Interviewer: The target is a phosphohistidine phosphatase from the Bacteroidota/Chlorobiota group.

Target sequence: MKKLIVLRHSKSSWKDHSLLDYERPLNKRGNTDGKKMSKFIRKFISSVDLLISSSSERTRLTSQYFQNEIEFKNSFFTKKLYHASSKEIIKNLCGIESKVKSVLLVGHNPGITEFINKTSEINIFNLPTTGIVIINYPIKSWSELDIKIGSVELIKFPKEI

Starting minibinder: QEEYRRAERAIIRAIYEEYRRRGRPLDPSEVLAALRANGIDLDDPPWDGFELDDIDDDELPFV

Predicted starting complex, target first:
Amino acid sequence: MKKLIVLRHSKSSWKDHSLLDYERPLNKRGNTDGKKMSKFIRKFISSVDLLISSSSERTRLTSQYFQNEIEFKNSFFTKKLYHASSKEIIKNLCGIESKVKSVLLVGHNPGITEFINKTSEINIFNLPTTGIVIINYPIKSWSELDIKIGSVELIKFPKEI
Amino acid sequence: QEEYRRAERAIIRAIYEEYRRRGRPLDPSEVLAALRANGIDLDDPPWDGFELDDIDDDELPFV
């Protein structure tokens, strides 16, 4: 059994017109939601084996809120997940070592919503910023991720708390 | 309120169409340029206090 916590980065700022999209930070609402959601998830999860995230500023800053509340054995940030398609997300997750049992994935839409719909029992229109879906896959190795449909343990959005 | 919602939808549509056209994420300056090309100038916003950051995340599922 493998557990995946899927997280869309928190709401980001459009205010600084000198930045590239890759460089956009969180806005005030994004910081509030990141803090709120990480404290909420801490009630259910105290430790995760691996954090894997896009390396963009907004995903990195969102990840920091969760790193402050949850223990991660390892963390990995990569540009390969920056606006990755669902196929690219699967490819990156399939490379995770079998000893890793739990993963927090921090990424971007539309790929992260498409990933949830392709690999789990639910079909959602949109994962909102700082939205969380927890999926349990009946697999022994992450290389089997695209073979079996995961069961959804939790769906939680910041507007719900 | 309906006038504000109509203006917001026009902004969202302009951003989405440019996102589709480019096939990649937009920088903030590119968003502004796309809005201006559609007759929307955020230096003279459609109502007082409007900011792009106010747009609901459900309306921008591609960022």

Designer: Every structure and outcome here is a computed prediction, and none has been checked by experiment.

Interviewer: The binder's Leu26 sits in a loop and only grazes the target's Trp14 and Asp21. What's the predicted binding outcome of L26N?

Designer: A reduction, so the starting design remains the parent. Asn26 grazes the same residues. The binder's Asp56 and Asp58 gain salt bridges to target Arg29, while its Asp57 stops packing against target Thr129. These contacts don't clearly explain the drop; leucine may help support the binder's own loop.

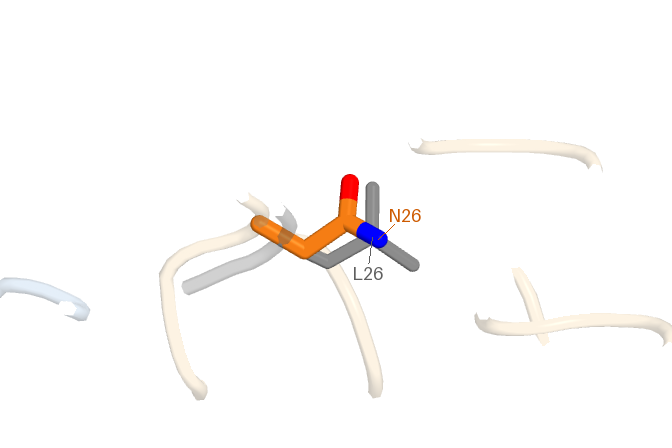
The L26N site, with no target residue near enough to draw; close-ups show old side chains in gray, new ones in orange and target residues in blue. Here and below, any dashes link polar atoms that lie close in one sampled model; the text follows the consensus of the predictions, so the two can differ.

Interviewer: L52W replaces a loop leucine resting on target Trp14. Is this mutant predicted to bind less or more avidly than the parent?

Designer: Less avidly. Trp52 makes no lasting target contact, although the backbone of binder Asp58 gains a hydrogen bond to target Asn126. The large ring probably cannot fit where leucine does.

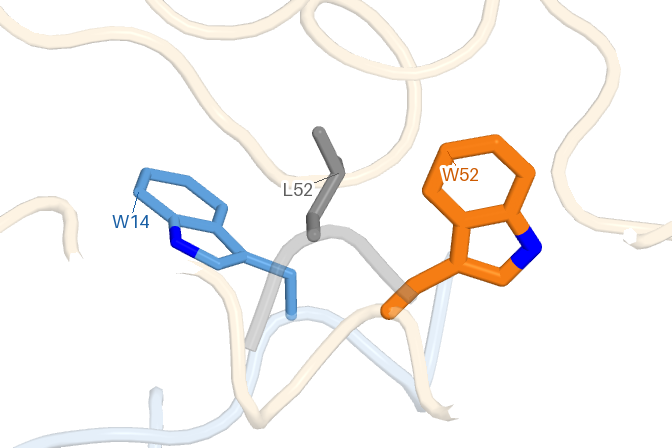
L52W beside the target's Trp14.

Interviewer: In the binder's second helix, Leu32 lies against target His17. Pick the word for the modelled binding of L32F: stronger or weaker?

Designer: Neither; about equal, and the parent stays. Phe32 meets the same histidine, so the site seems to accept a larger hydrophobic group without rewarding it.

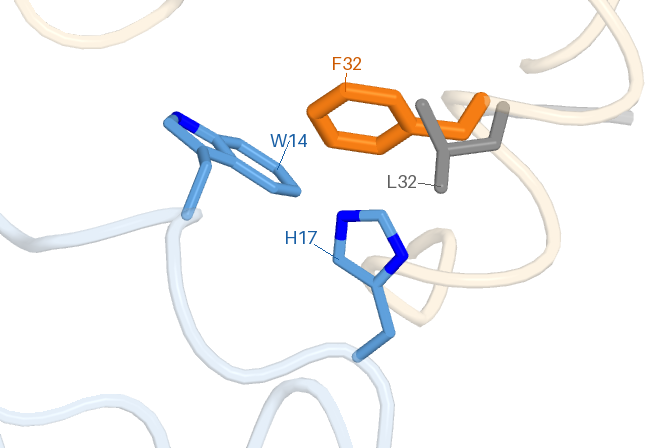
L32F with the target's Trp14 and His17.

Interviewer: D27R/L52K/V63Y changes three loop residues. Asp27 touches target Leu20 and hydrogen-bonds to the backbone of target Asp21. Leu52 and Val63 rest on target Trp14, and Val63's backbone bonds to target Arg8. What's the computed effect on binding?

Designer: A large reduction. The mutant has no reliable placement on the target. Losing the aspartate's hydrogen bond or the packing around Trp14 could be responsible, but this combination cannot separate the causes.

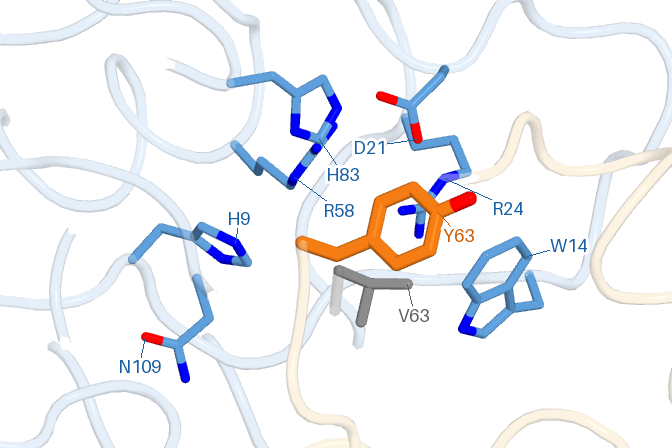
V63Y from the triple mutant, with target residues including Trp14, Arg24, Arg58 and His83.

Interviewer: The binder's loop residue Asp53 lies against target Ser13 and Lys15, and hydrogen-bonds to target Lys11 and the Trp14 backbone. Is D53W expected to bind less or more avidly?

Designer: Far less avidly. No dependable bound arrangement emerges. Tryptophan cannot accept a backbone hydrogen bond as a carboxylate does, and it probably crowds this polar target loop.

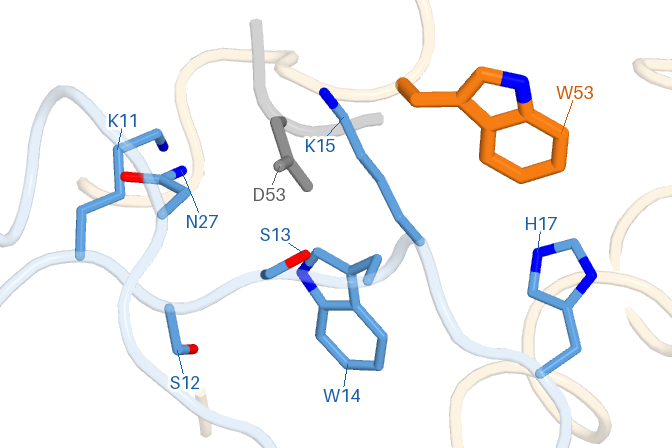
D53W laid onto the parent's pose, with target residues including Lys11, Ser13, Trp14 and Lys15.

Interviewer: P25Q/D53W/D56W combines that substitution with two more in the binder's loops. Pro25 nestles against target Asp21 and His83, and Asp56 forms a salt bridge with target Lys159. Is predicted binding stronger or weaker?

Designer: Much weaker, with the docking left uncertain. D53W alone already does this, so the result says little about the other two positions.

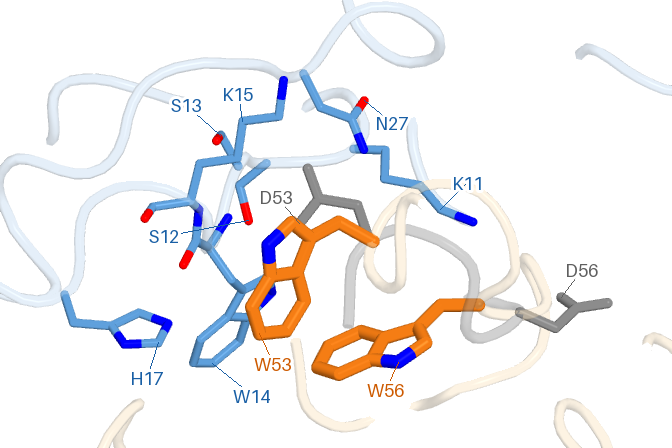
D53W and D56W, with the target's Lys11 through Lys15, His17 and Asn27.

Interviewer: P25H/F62T/V63E replaces the same proline, the terminal valine on target Trp14, and Phe62, which only brushes target His83, Asn109 and Pro110. What's the modelled binding outcome?

Designer: A reduction. The placement is too uncertain to assign new contacts. All three substitutions make nonpolar side chains more polar, which may cost packing, though none can be blamed individually.

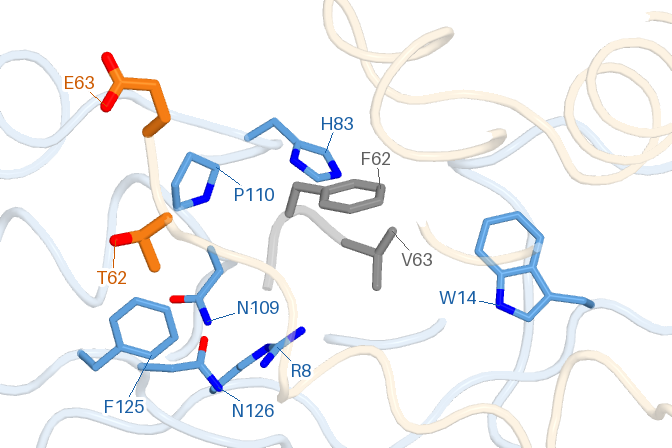
V63E and F62T laid onto the parent's pose, with target residues including Arg8, Trp14, His83 and Asn109.

Interviewer: L26Y puts an aromatic ring where leucine skims target Trp14 and Asp21. Does the prediction have it binding less or more avidly?

Designer: Far less avidly, and without a settled position on the target. Both asparagine and tyrosine do worse here although leucine hardly meets the target, which suggests that it shapes the binder loop carrying Pro25 and Asp27.

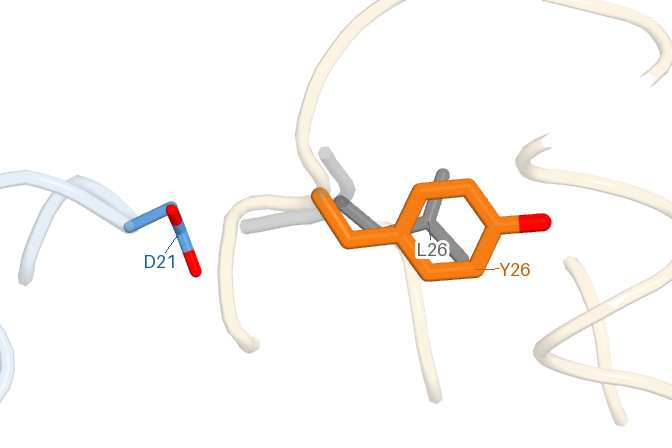
L26Y near the target's Asp21.

Interviewer: Val31, in the binder's second helix, presses against target Trp14. Which word fits the expected binding of V31F: stronger or weaker?

Designer: Much weaker. No convincing complex emerges. Valine probably fills a tight space beside the tryptophan, and a helix gives a bulky replacement little freedom to move aside.

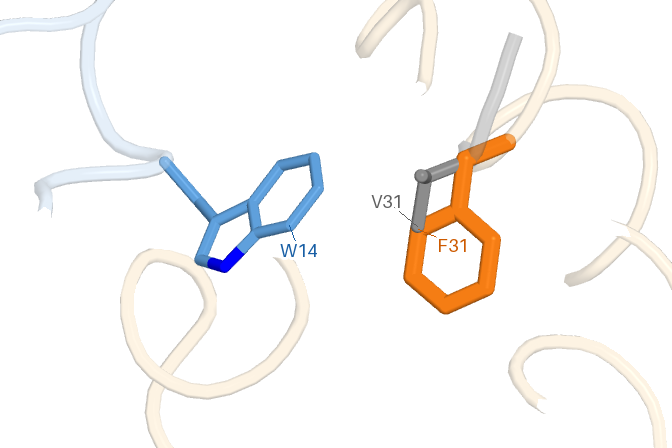
V31F laid onto the parent's pose, beside the target's Trp14.

Interviewer: L26F/P28S/L32M alters the lightly touching Leu26, the Leu32 on target His17, and Pro28, which fits against target Trp14, His17 and Arg24 from the second helix. What happens to computed binding?

Designer: A large reduction, with no trustworthy contacts to read. Serine gives up proline's rigid, nonpolar ring, and phenylalanine may share tyrosine's difficulty at position 26, but neither is isolated here.

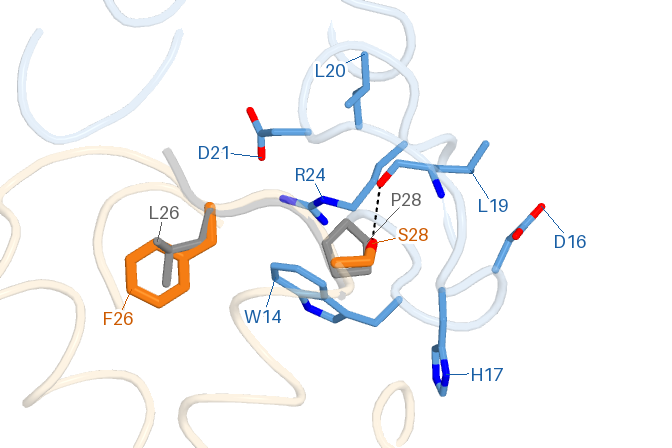
P28S and L26F, with target residues including Trp14, His17, Asp21 and Arg24.

Interviewer: D43S/E51K/D53E changes three loop acids. Asp43 has no stable target contact, Glu51 forms a salt bridge with target Lys15, and Asp53 holds the target loop around Trp14. Is binding predicted to be less or more avid?

Designer: More avid, and this mutant becomes the parent. Glu53 hydrogen-bonds to target Ser13 and the backbones of Trp14 and Lys15, while Ser43 and Lys51 make no lasting target contact. Binder Leu52 gains packing on target His17, and binder Ile55 on Trp14. Target Lys11 trades its bonds to binder Ile55 and Asp57 for a salt bridge with Asp56. Glutamate's longer reach may suit the loop, but the credit belongs to the whole set.

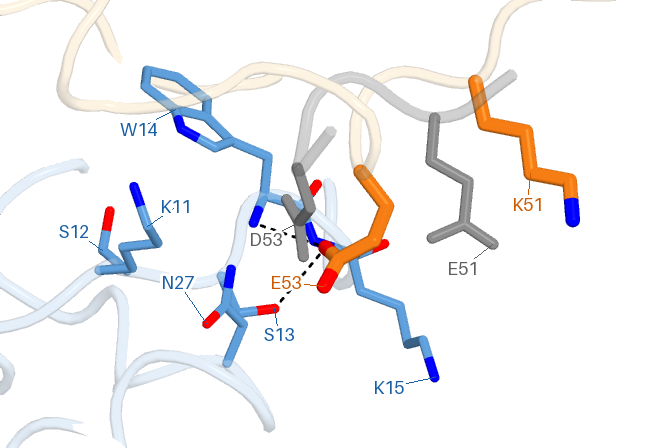
D53E and E51K, with the target's Lys11 through Lys15 and Asn27.

Interviewer: Tyr19, in the binder's first helix, just reaches target Pro110. Is the modelled binding of Y19L stronger or weaker than the new parent's?

Designer: Stronger, so Y19L is carried forward. Leu19 has no persistent target contact, but binder Phe62 now rests on Pro110 and uses its backbone to hydrogen-bond to target His83 and Asn109. Binder Asp57 and Asp58 lose some contacts. Removing the tyrosine may make room for the tail to settle.

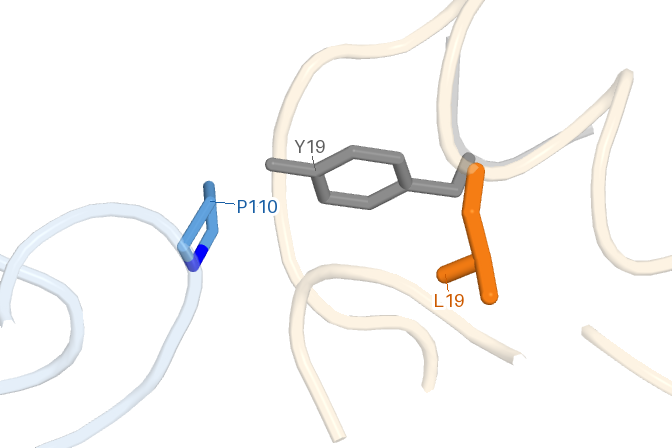
Y19L with the target's Pro110.

Interviewer: The binder's Trp47 lies in a loop with no regular target contact. What's the expected binding outcome of W47Y?

Designer: No meaningful shift, so tryptophan stays. Tyr47 also has no hold on the target. Binder Asp58 regains bonds to target Lys11 and Thr129, while binder Pro25, Leu52 and Phe62 each lose a contact, and the changes may cancel.

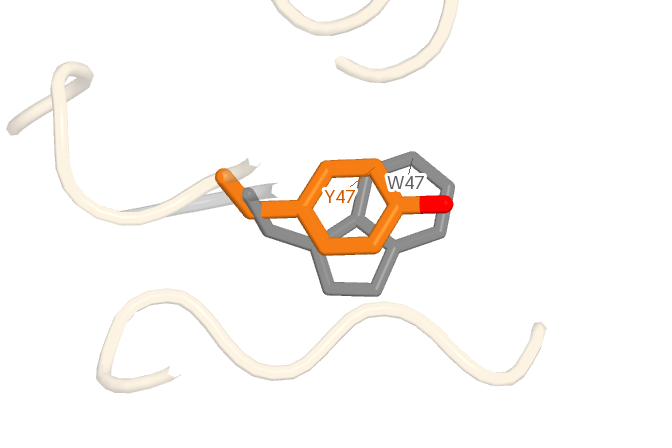
The W47Y site, with no target residue close enough to show.

Interviewer: D27K reverses the charge of the aspartate that touches target Leu20 and bonds to the backbone of target Asp21. Less or more avid, by the prediction?

Designer: Far less avid. Lys27 keeps neither contact, and packing by binder Pro25, Leu52 and Ile55 also suffers. Lysine cannot accept the backbone hydrogen bond, which probably anchors this loop.

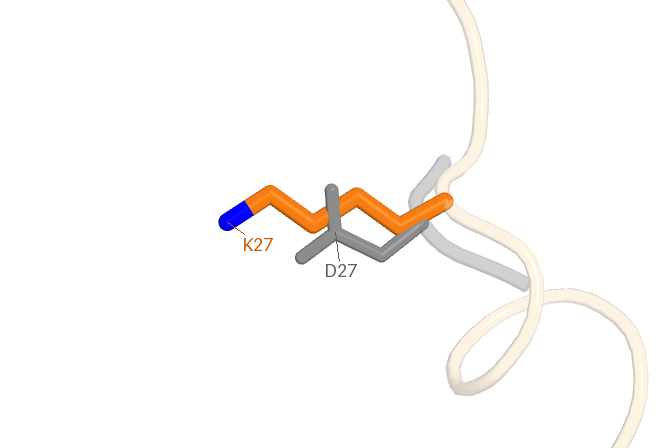
D27K with the parent laid onto the mutant's pose and no target residue near enough to draw.

Interviewer: Binder Leu52 now lies against both Trp14 and His17 of the target. Is computed binding stronger or weaker with L52R?

Designer: Much weaker, and the mutant cannot be placed with confidence. Together with L52W, this suggests that the site needs a moderately sized hydrophobic group, with neither a broad ring nor a long charged chain fitting well.

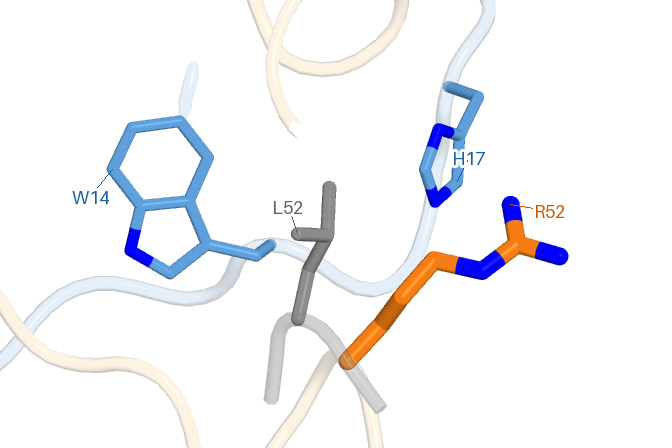
L52R with the target's Trp14 and His17.

Interviewer: In this parent, Val63 rests on target Trp14 and its backbone bonds to target His9. What's the predicted binding outcome of V63Y alone?

Designer: A large reduction. Tyr63 touches target Trp14 and Asp21, and its backbone bonds to target Arg8 and Asn109. However, binder Phe62 loses its hydrogen bonds to target His83 and Asn109. The ring seems to win contacts of its own by pushing the tail out of place.

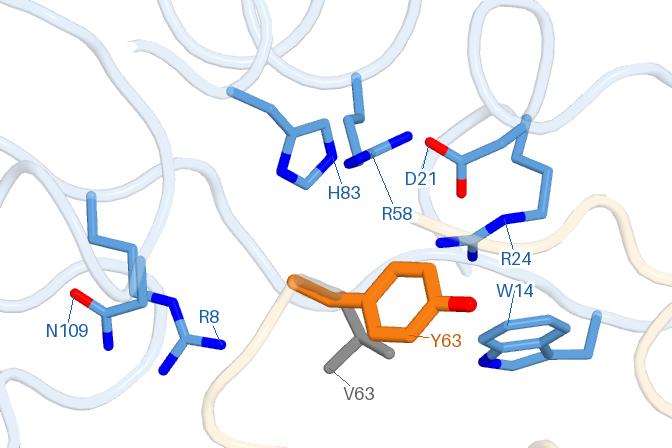
V63Y among target residues including Arg8, Trp14, Asp21, His83 and Asn109.

Interviewer: L26V/D27V/V63I replaces that valine, the leucine grazing target Trp14, and the aspartate bonded to target Asp21. Is it modelled to bind less or more avidly?

Designer: Far less avidly, with no clear docking arrangement. Valine at position 27 cannot make aspartate's side-chain hydrogen bond, a plausible cause, but the two conservative substitutions could also contribute.

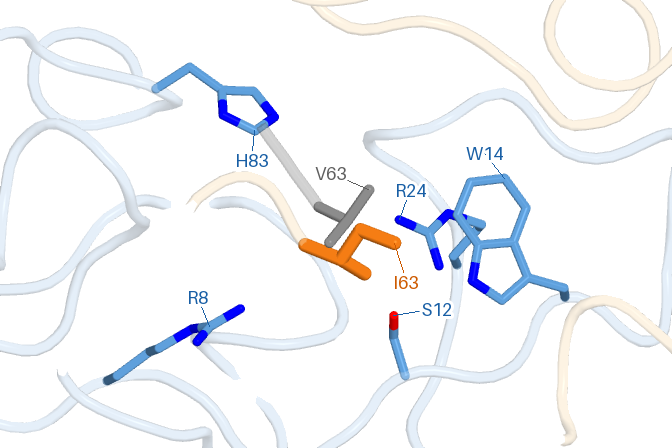
V63I from the triple mutant, with the target's Arg8, Ser12, Trp14, Arg24 and His83.

Interviewer: Ile12, in the binder's first helix, has no sustained target contact. Pick the word for the predicted binding of I12V: stronger or weaker?

Designer: Stronger, and it becomes the parent. Val12 has no sustained contact either. The binder's Glu53, Asp58 and Glu59 gain contacts with target Ser13, Arg8 and Phe125, respectively, while its Leu52, Ile55 and Asp57 each lose one. A small change in helix packing may reposition the tail, though the contacts don't show how.

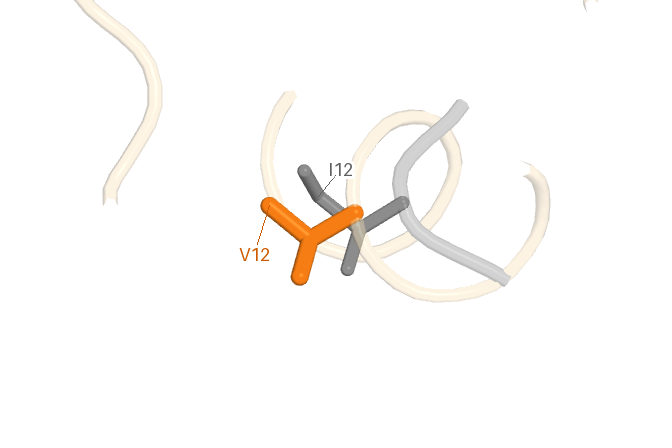
The I12V site, with no target residue within drawing range.

Interviewer: Binder Pro25 now sits against target Asp21, Tyr82 and His83. What's the computed binding outcome of P25K?

Designer: A large reduction, so proline stays. The mutant has no well-defined place on the target. Lysine might seem a match for Asp21, but proline's compact ring and backbone restraint probably matter more. The combinations containing glutamine or histidine here are consistent with that.

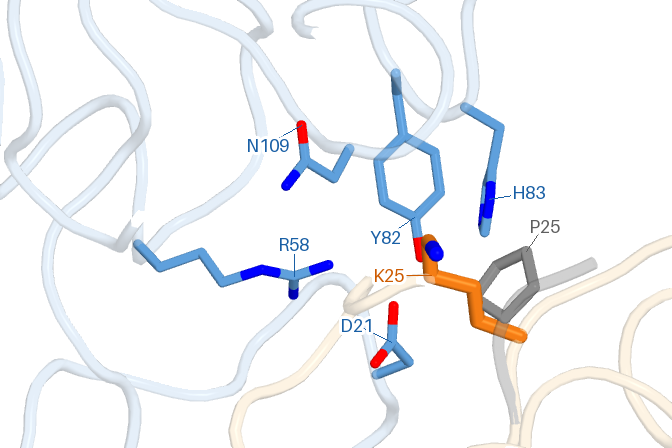
P25K with the target's Asp21, Arg58, Tyr82, His83 and Asn109.

Interviewer: Which design comes out best overall?

Designer: The one carrying I12V/Y19L/D43S/E51K/D53E. It is predicted to bind far better than the start, with a confidently modelled interface.

Its sequence: QEEYRRAERAIVRAIYEELRRRGRPLDPSEVLAALRANGIDLSDPPWDGFKLEDIDDDELPFV

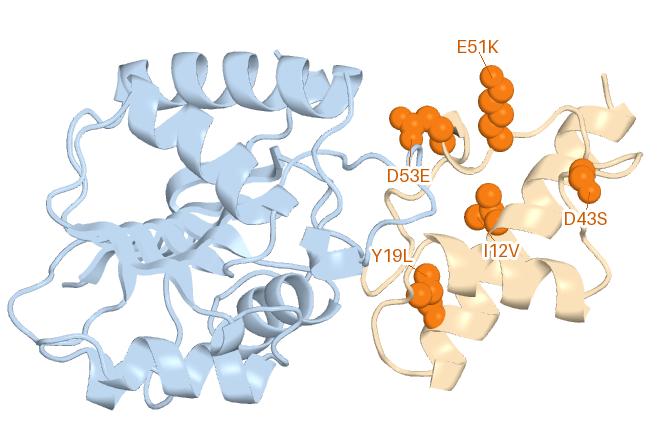
The final complex, with the target pale blue, the binder pale orange and side chains that differ from the start as orange spheres.

Interviewer: What does this target want from a binder?

Designer: The predictions favor compact nonpolar side chains around target Trp14, supplied by binder Pro28, Val31, Leu52 and Val63. They also favor binder Pro25 against target Tyr82 and His83, and leucine at position 26. Binder position 32 can meet target His17 with leucine or phenylalanine.

Acidic side chains supply the polar anchors. Binder Asp27 and Glu53 bond to the target's backbone, and binder Asp57 and Asp58 pair with target Lys11 and Arg8. Further along the tail, Glu59 lies against target Phe125 and Asn126, and Phe62 against target His83 and Pro110, with a backbone bond to Asn109. The smaller Val12 and Leu19 in the binder's first helix appear to help indirectly.

The predictions argue against aromatic replacements at binder positions 26, 31, 52, 53 and 63, and against positive charges at 25, 27 and 52.